The target is a DUF4258 domain-containing protein from Methylobacillus, and the sequence used may be one domain of it. The site spans strand residues together with neighboring helical and loop residues, and the binder is a nanobody (VHH).

Target sequence: MDYRLSDHALKRMVKRGVKEEWVREVLTNPDTTRNDEDDITLVHAVKAIADRGFKQLRVIYNETTEPVTVVTVFFE

Starting nanobody: QVQLQESGGGLVQPGGSLRLSCAASGRIDDDSFMSWFRQAPGKEREFVAVAFRGGGSIFYADSVQGRFTVSRDDAKNTVYLQMNSLKPEDTAVYYCAISVFGPNDEPKTYWGQGTQVTVSA

Backbone model:
């Protein structure tokens, strides 16, 4: 999946120590996905990250842009 | 809390133009992004355009690319949708939405009430 990172997502990755390889893993091979309940352009993709004790990384992206735009990331 | 008010809708002939405005009140952080959607009778709400802040990009649905332009006036917390070369297929209620990031960084989306655009001869 081709993707871009929004400025907000980049800031959150730095602040939270999220590696881009984890974001790529979540987008390529998520454990679960769902559409956002309110904004139909947004998708939530979640995957447990082994390097972080299997904490779940949530990646939220806008699926309507080309390439898709990651709007934020955070561990749950 | 954020409140949005759309304006500028109306009746126009095919080929005509309209400019929609979306004025936001309340606190808007710099990382928010704003979208335009539309909903025709009997159809689901569909994406029209999205504008990201902070050096982000503006993206359009294929059906409006080249005809619609998003612009913003950050001093007024207002976003505009310039709609040119309007077609009957553009007839819909147009909504603006703004997504802000809460303490947990999950997006919180606020919706306007909608403004009617009707394109007919």
């Amino acid at each position: 999946m081709d993707y871009r990172l929004s400025d907000h997502a980049l800031k959150r990755m730095v602040k939270r120590g999220v590696k881009e390889e984890w974001v790529r893993e979540v987008l390529t091979n998520p454990d679960t996905t769902r559409n956002d309940e309110d904004d139909i352009t947004l998708v939530h993709a979640v995957k447990a990250i082994a390097d972080r004790g299997f904490k779940q990384l949530r990646v939220i992206y806008n699926e309507t842009t080309e390439p898709v735009t990651v709007v934020t990331v955070f561990f749950e | 809390q954020v409140q949005l008010q759309e304006s500028g809708g109306g009746l126009v002939q095919p080929g005509g133009s309209l400019r929609l405005s979306c004025a936001a009140s309340g606190r808007i952080d710099d990382d928010s992004f704003m979208s335009w959607f539309r909903q025709a009778p009997g159809k689901e709400r569909e994406f029209v355009a999205v504008a990201f802040r902070g050096g982000g990009s503006i993206f359009y649905a294929d059906s409006v690319q080249g005809r619609f332009t998003v612009s913003r006036d950050d001093a007024k917390n207002t976003v505009y949708l310039q709609m040119n070369s309007l077609k009957p297929e553009d007839t819909a209620v147009y909504y603006c939405a703004i997504s802000v990031f809460g303490p947990n960084d999950e997006p919180k989306t606020y919706w306007g009430q909608g403004t009617q655009v009707t394109v007919s001869a």

On the target, the strands contribute R4, L42, I60, N62, T69, V71, T72 and F74, the helical part D7, H8, R12 and R16, and the loops D38 to T41 and T64 to E66. Numbering is sequential along each chain and follows no antibody scheme. All structures are models, and whether a substitution strengthens, weakens or maintains binding is computed, not measured. Each round is compared with the template, the best design so far.

Round 1 changes F to L at position 59, in CDR2 of the starting nanobody, and is computed to be strongly unfavorable. F59 rests against target R4 and T65, whereas the leucine variant cannot be placed reliably on the target. A flat ring can lie along an arginine side chain in a way that branched leucine may not reproduce. The template keeps F59.

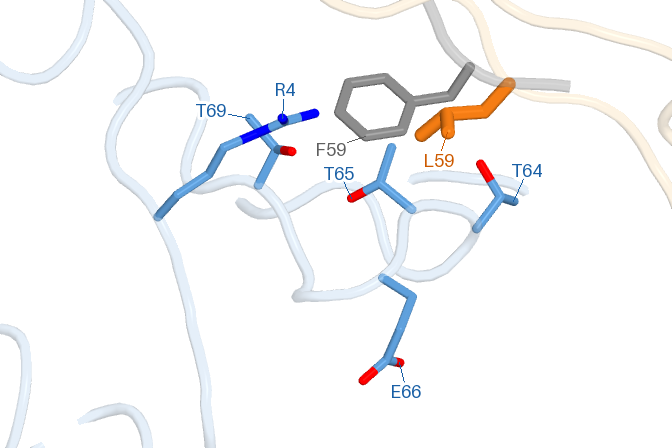
F to L at position 59, with the old side chain in gray, the new one in orange, and target R4, T64, T65, E66 and T69 in blue. Each close-up shows one of several predicted models, with close polar atoms joined by dashes; the description keeps to bonds found in a majority of the models.

Round 2 combines F to Y at position 52 in CDR2 with P to I at position 107 in CDR3, and the pair is computed to be favorable. Y52 keeps the ring's packing against target T69 and V71 and adds a hydrogen bond to N62. I107 covers target L42 and I60, as the proline does. Elsewhere, binder D105 gains packing against T72, while binder F33 loses L42 and binder E106 loses F74. The added hydroxyl is a plausible benefit, but neither substitution is isolated. Both enter the template.

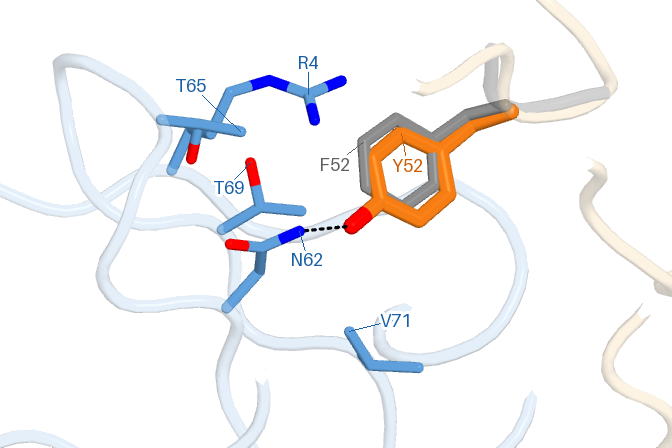
F to Y at position 52, with target N62, T69 and V71.

In round 3, F to I at position 33 in CDR1 and V to L at position 50 in CDR2 are together computed to be strongly unfavorable. In the template, F33 lies against target V71, and V50 only grazes N62 and T65. The variant has no dependable binding geometry. Either the lost ring or the added bulk could be responsible, and neither substitution is kept.

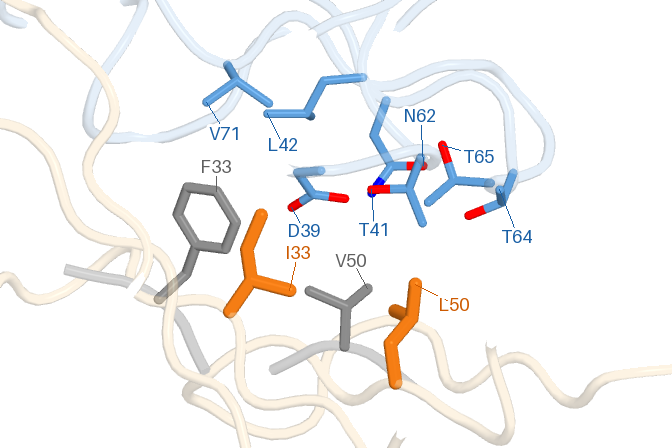
F to I at position 33 and V to L at position 50, with target L42, N62, T65 and V71.

Round 4 makes a single CDR1 substitution, F to L at position 33, which is computed to be highly unfavorable. The contact of F33 with target V71 gives way to an uncertain model of the complex. Because leucine is also hydrophobic, the size or flatness of the ring probably matters, and F33 stays.

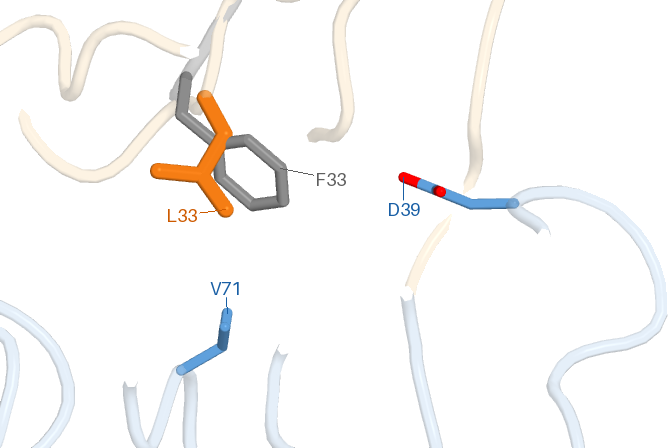
F to L at position 33, with the variant overlaid on the earlier design's pose beside target D39 and V71.

Round 5 introduces F to N at position 59, and the computed effect is strongly unfavorable. N59 still meets target T65 but loses the packing against R4. The small polar amide appears unable to cover the arginine as the ring does, and the template is unchanged.

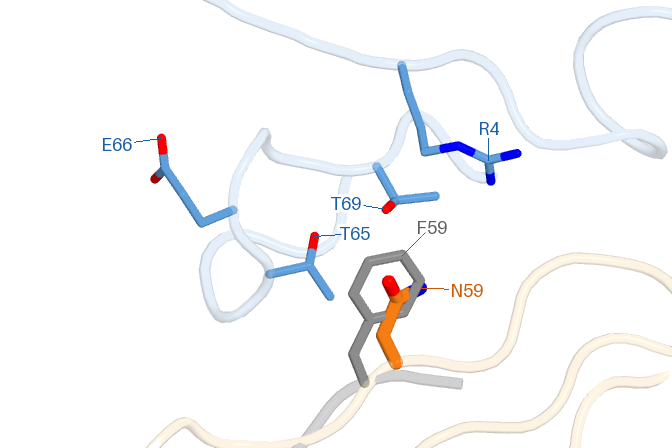
F to N at position 59, with target R4, T65, E66 and T69.

D to E at position 105 in CDR3, the substitution of round 6, is computed to be about neutral. Both acids form hydrogen bonds with target H8 and T72, a salt bridge with R12 and packing with R12 and F74. The longer glutamate gives up the salt bridge to R16 and the packing against R16 and T72, and binder I107 loses target L42. These contacts seem to be dispensable or compensated. The template retains D105.

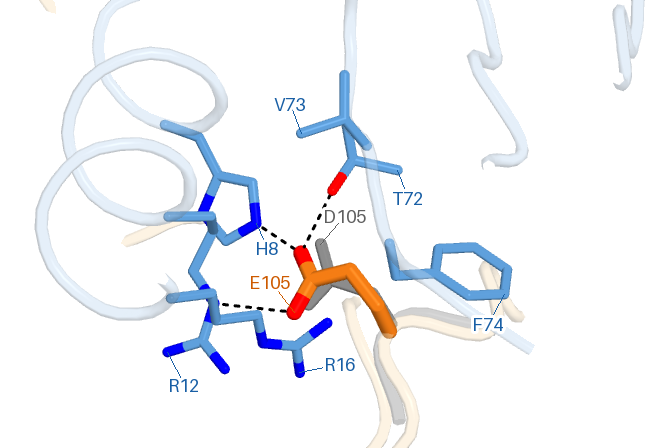
D to E at position 105, with target H8, R12, R16, T72 and F74.

Round 7 tests F to P at position 59, which is computed to be strongly unfavorable. Like asparagine, proline keeps target T65 and loses R4. It also removes a backbone NH and restricts the chain, which may add to the cost of losing the aromatic ring. F59 remains.

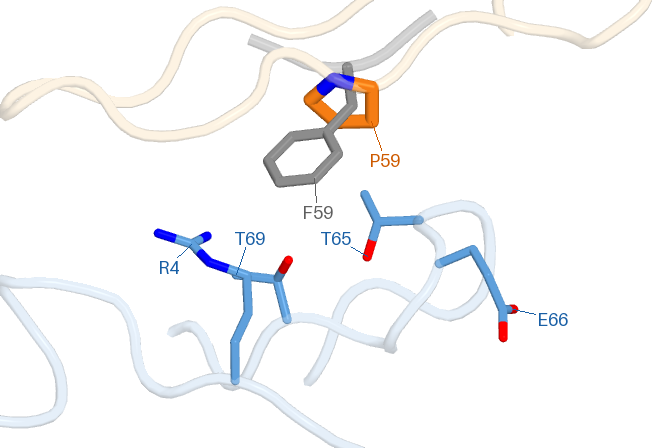
F to P at position 59, with target R4, T65, E66 and T69.

In round 8, D to G at position 105 is computed to be favorable. The aspartate's salt bridges to target R12 and R16 disappear, along with its packing and its hydrogen bond to H8. The CDR3 backbone now does the bonding: binder G105 to target T72, P103 to R16, and N104 to R12. Binder I107 also gains target V71, while binder D31 loses its salt bridge to K11.

Glycine, flexible and without a side chain, probably lets the loop settle where its carbonyls can reach the arginines. Exposed salt bridges often yield little net energy because the charges must shed water, which may explain why the exchange pays. G105 joins the template.

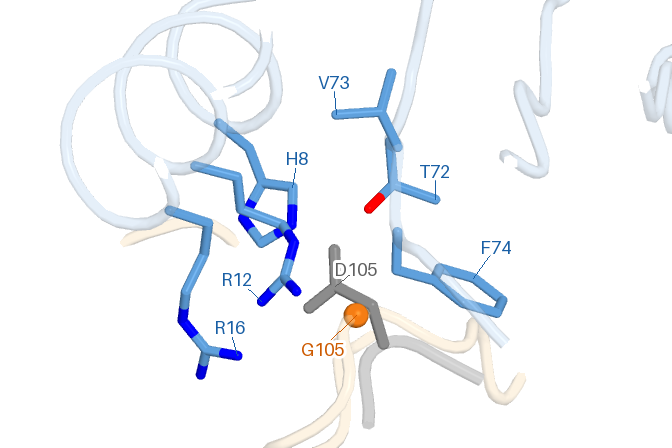
D to G at position 105, with target H8, R12, R16, T72 and F74.

Round 9 changes R to F at position 53 in CDR2, and this is computed to be favorable. R53 makes only glancing contact with target D7, and F53 has no persistent partner on the target, so the contacts do not explain the gain. F53 is carried forward.

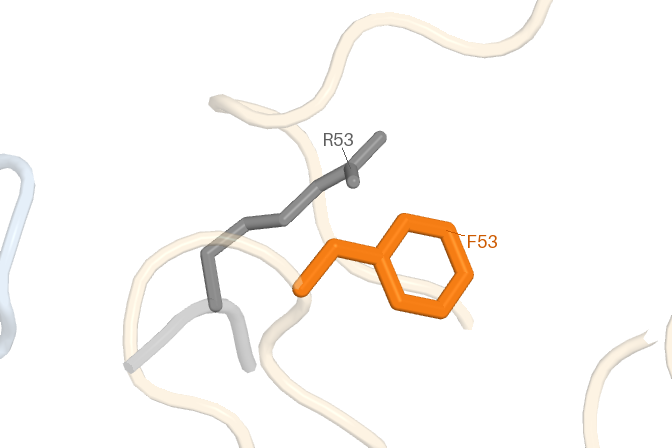
R to F at position 53, with no target residue near enough to be drawn.

For round 10, S to N at position 57 in CDR2 is computed to make essentially no difference. Both residues form a hydrogen bond with target R4. Asparagine adds packing against that arginine, but binder D31 also comes near the like-charged target D7. The two effects may offset each other, or both may be small. The template keeps S57.

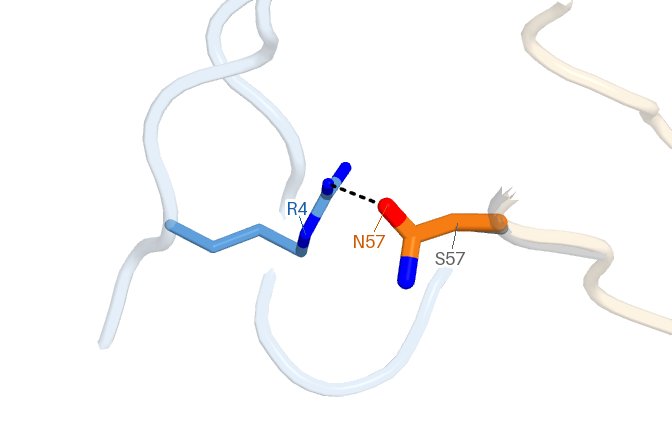
S to N at position 57, with target R4.

Round 11 makes the substitution V to A at position 50, computed to be strongly unfavorable. V50 merely brushes target N62 and T65, yet the alanine variant has no well-defined placement. Direct contacts do not account for so large an effect. Valine may instead support the surrounding binder side chains, and it is retained.

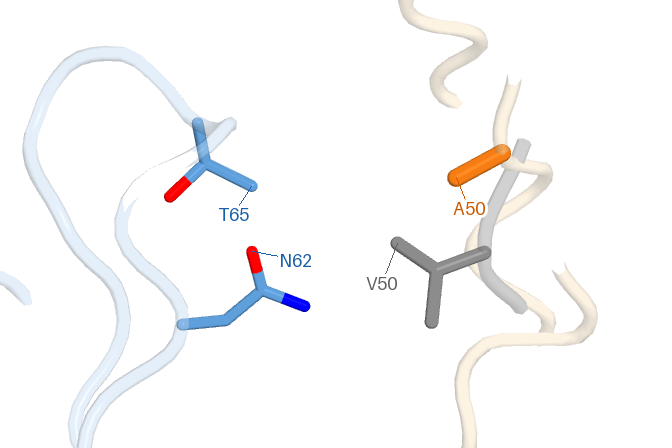
V to A at position 50, with target N62 and T65.

Round 12 pairs G to L at position 105 with E to L at position 106, and the result is computed to be highly unfavorable. L105 lies against target R12 and F74, but the backbone hydrogen bonds from binder positions 103 to 105 to R16, R12 and T72 are all lost. E106 rests on target F74 in the current template, whereas L106 finds no lasting contact. New hydrophobic packing apparently fails to replace these interactions, although the blame cannot be divided. Both substitutions are dropped.

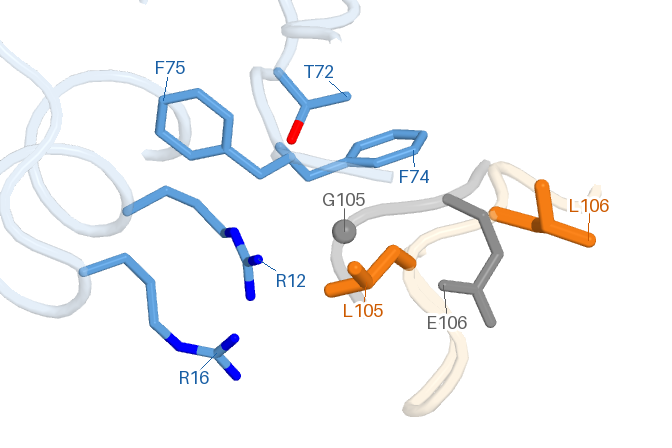
G to L at position 105 and E to L at position 106, with target R12, R16, T72 and F74.

In round 13, G to D at position 105 is computed to be unfavorable. Aspartate recovers its salt bridges with target R12 and R16 and bonds to H8 and T72. However, binder P103 and N104 lose their backbone bonds to the arginines, and binder Y52 loses target V71. This reversal agrees with round 8, now with F53 present: a side chain rich in contacts can cost its neighbors theirs. G105 stays.

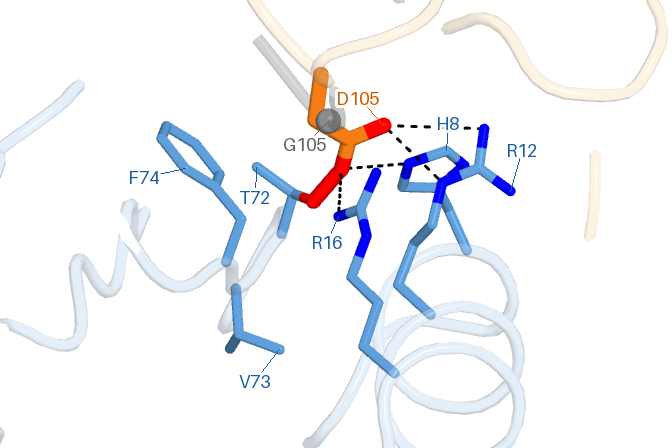
G to D at position 105, with target H8, R12, R16, T72 and F74.

Round 14 applies F to I at position 101 and I to L at position 107, both in CDR3, and is computed to be strongly unfavorable. I101 keeps target H8 and T72 but no longer reaches V71. I107 in the template covers target I60, V71 and T72, whereas L107 meets L42 instead. Binder framework residue W111 also loses its hydrogen bond and packing with target D38. Poorer coverage of the hydrophobic patch around V71 is a likely cause, though neither substitution is tested alone. The template is unchanged.

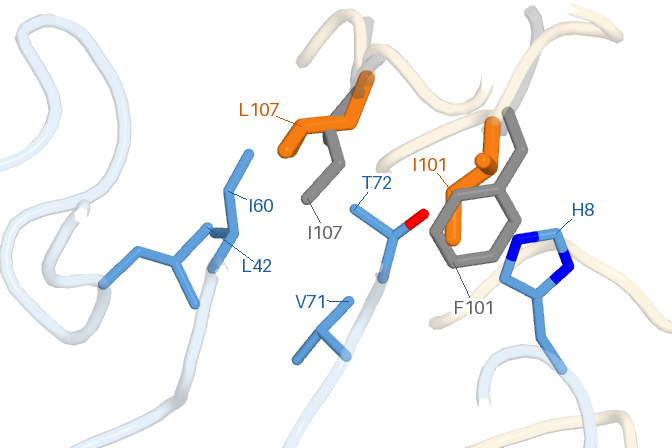
F to I at position 101 and I to L at position 107, with target H8, L42, I60, V71 and T72.

Y to G at position 52, tested in round 15, is computed to be strongly unfavorable. Glycine removes both the ring that lies on target T69 and V71 and the hydroxyl available to N62, and no credible bound arrangement emerges. Extra flexibility in CDR2 may compound the loss. Y52 is kept.

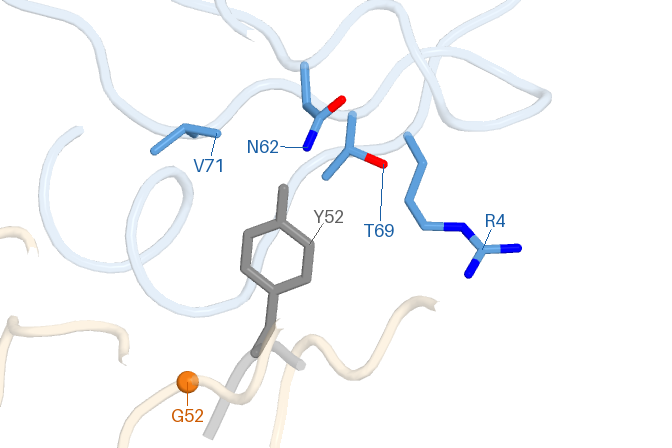
Y to G at position 52, with target R4, N62, T69 and V71.

Round 16 combines F to M at position 59 with N to T at position 104, and the computed outcome is highly unfavorable. Methionine preserves contact with target R4 and T65, though without an aromatic face. T104 loses the backbone bond to target R12 and only skims R12, R16 and F74, while binder G105 and E106 lose their holds on T72 and F74, respectively. Threonine, branched next to the backbone, may distort the CDR3 turn, but methionine could also contribute. Neither is adopted.

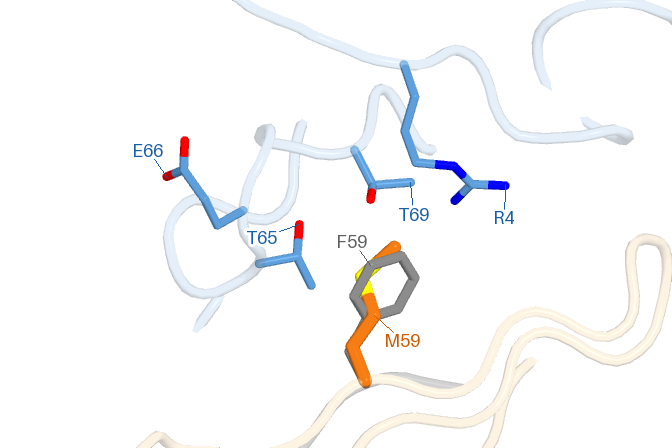
F to M at position 59, with target R4, T65, E66 and T69.

In round 17, I to F at position 107 is computed to be strongly unfavorable. Isoleucine fits against target I60, V71 and T72, while the phenylalanine variant cannot be positioned with any certainty. The larger, rigid ring is probably too bulky for this space, and I107 remains.

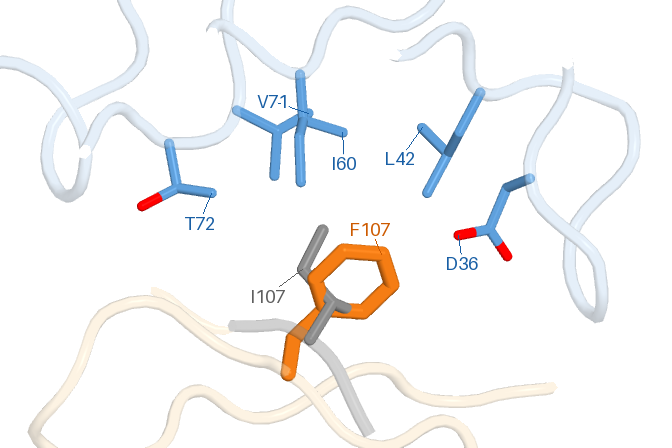
I to F at position 107, with target L42, I60, V71 and T72.

Round 18 changes D to N at position 31 in CDR1 and is computed to be unfavorable. D31 packs against target H8 and forms a hydrogen bond with it, whereas N31 has only marginal contact with D7, H8 and K11. The two side chains are similar in size, which suggests that the carboxylate is the better partner for the histidine. The template keeps D31.

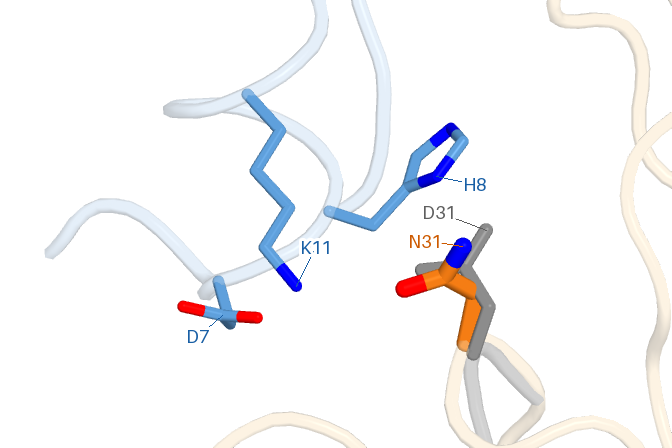
D to N at position 31, with target D7, H8 and K11.

Round 19 joins N to D at position 104 with G to D at position 105, a pair computed to be unfavorable. D105 again forms salt bridges with target R12 and R16, but D104 lacks the backbone bond to R12 and only grazes F74. Binder P103 loses target R16, E106 loses F74 and Y52 loses V71, although I107 gains L42. The pattern resembles round 13, so the second acid appears to offer no rescue. Neither substitution is kept.

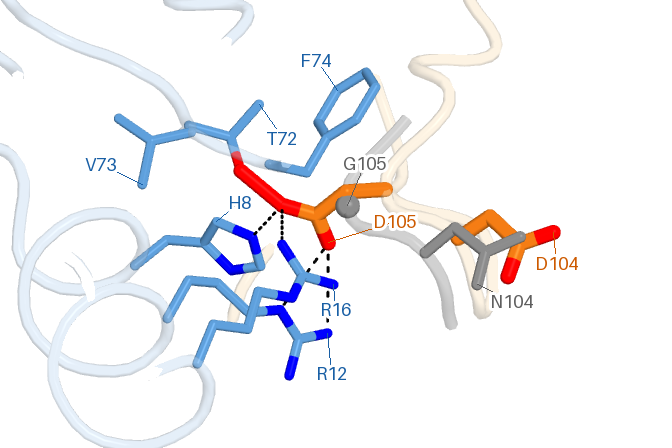
N to D at position 104 and G to D at position 105, with target H8, R12, R16, T72 and F74.

The best design is the template established in round 9. It carries F to Y at position 52, R to F at position 53, D to G at position 105 and P to I at position 107. It is computed to be far more favorable than the starting nanobody, and its interface is predicted with confidence.

Final nanobody: QVQLQESGGGLVQPGGSLRLSCAASGRIDDDSFMSWFRQAPGKEREFVAVAYFGGGSIFYADSVQGRFTVSRDDAKNTVYLQMNSLKPEDTAVYYCAISVFGPNGEIKTYWGQGTQVTVSA

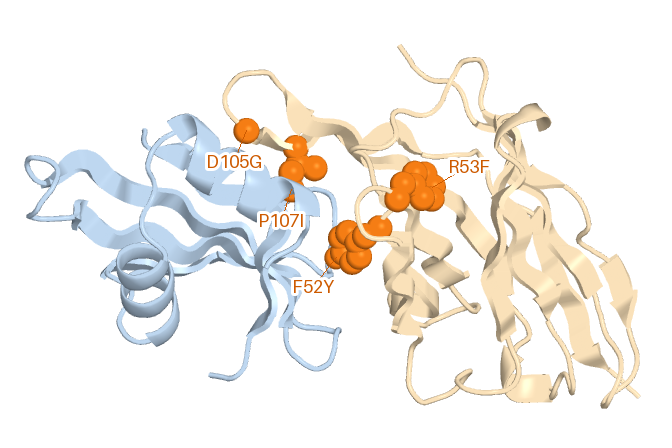
The whole final complex, with the target in pale blue, the binder in pale orange and the side chains that differ from the start as orange spheres.

Against this target, the predictions favor a binder that covers the strand surface around V71 with closely fitting side chains: aromatic F33, Y52 and F101, and branched I107. Y52 also supplies a hydrogen bond to target N62. Target R4 is best met by the ring of F59, with serine or asparagine at binder position 57 as a polar partner, and target H8 by the acid D31. In the framework, F37, F47 and W111 contact the target loops, although none is varied. Binder V50 and F53 are favored for reasons that direct contacts do not reveal.

At target R12, R16 and T72, the predictions favor backbone hydrogen bonds from binder positions 103 to 105, with glycine at 105 in preference to an acid that pairs with the arginines. They disfavor replacing the rings at positions 33, 52 and 59 with smaller side chains, shrinking V50, neutralizing D31, placing phenylalanine at 107, and changing the CDR3 turn in ways that break its backbone bonds to the target.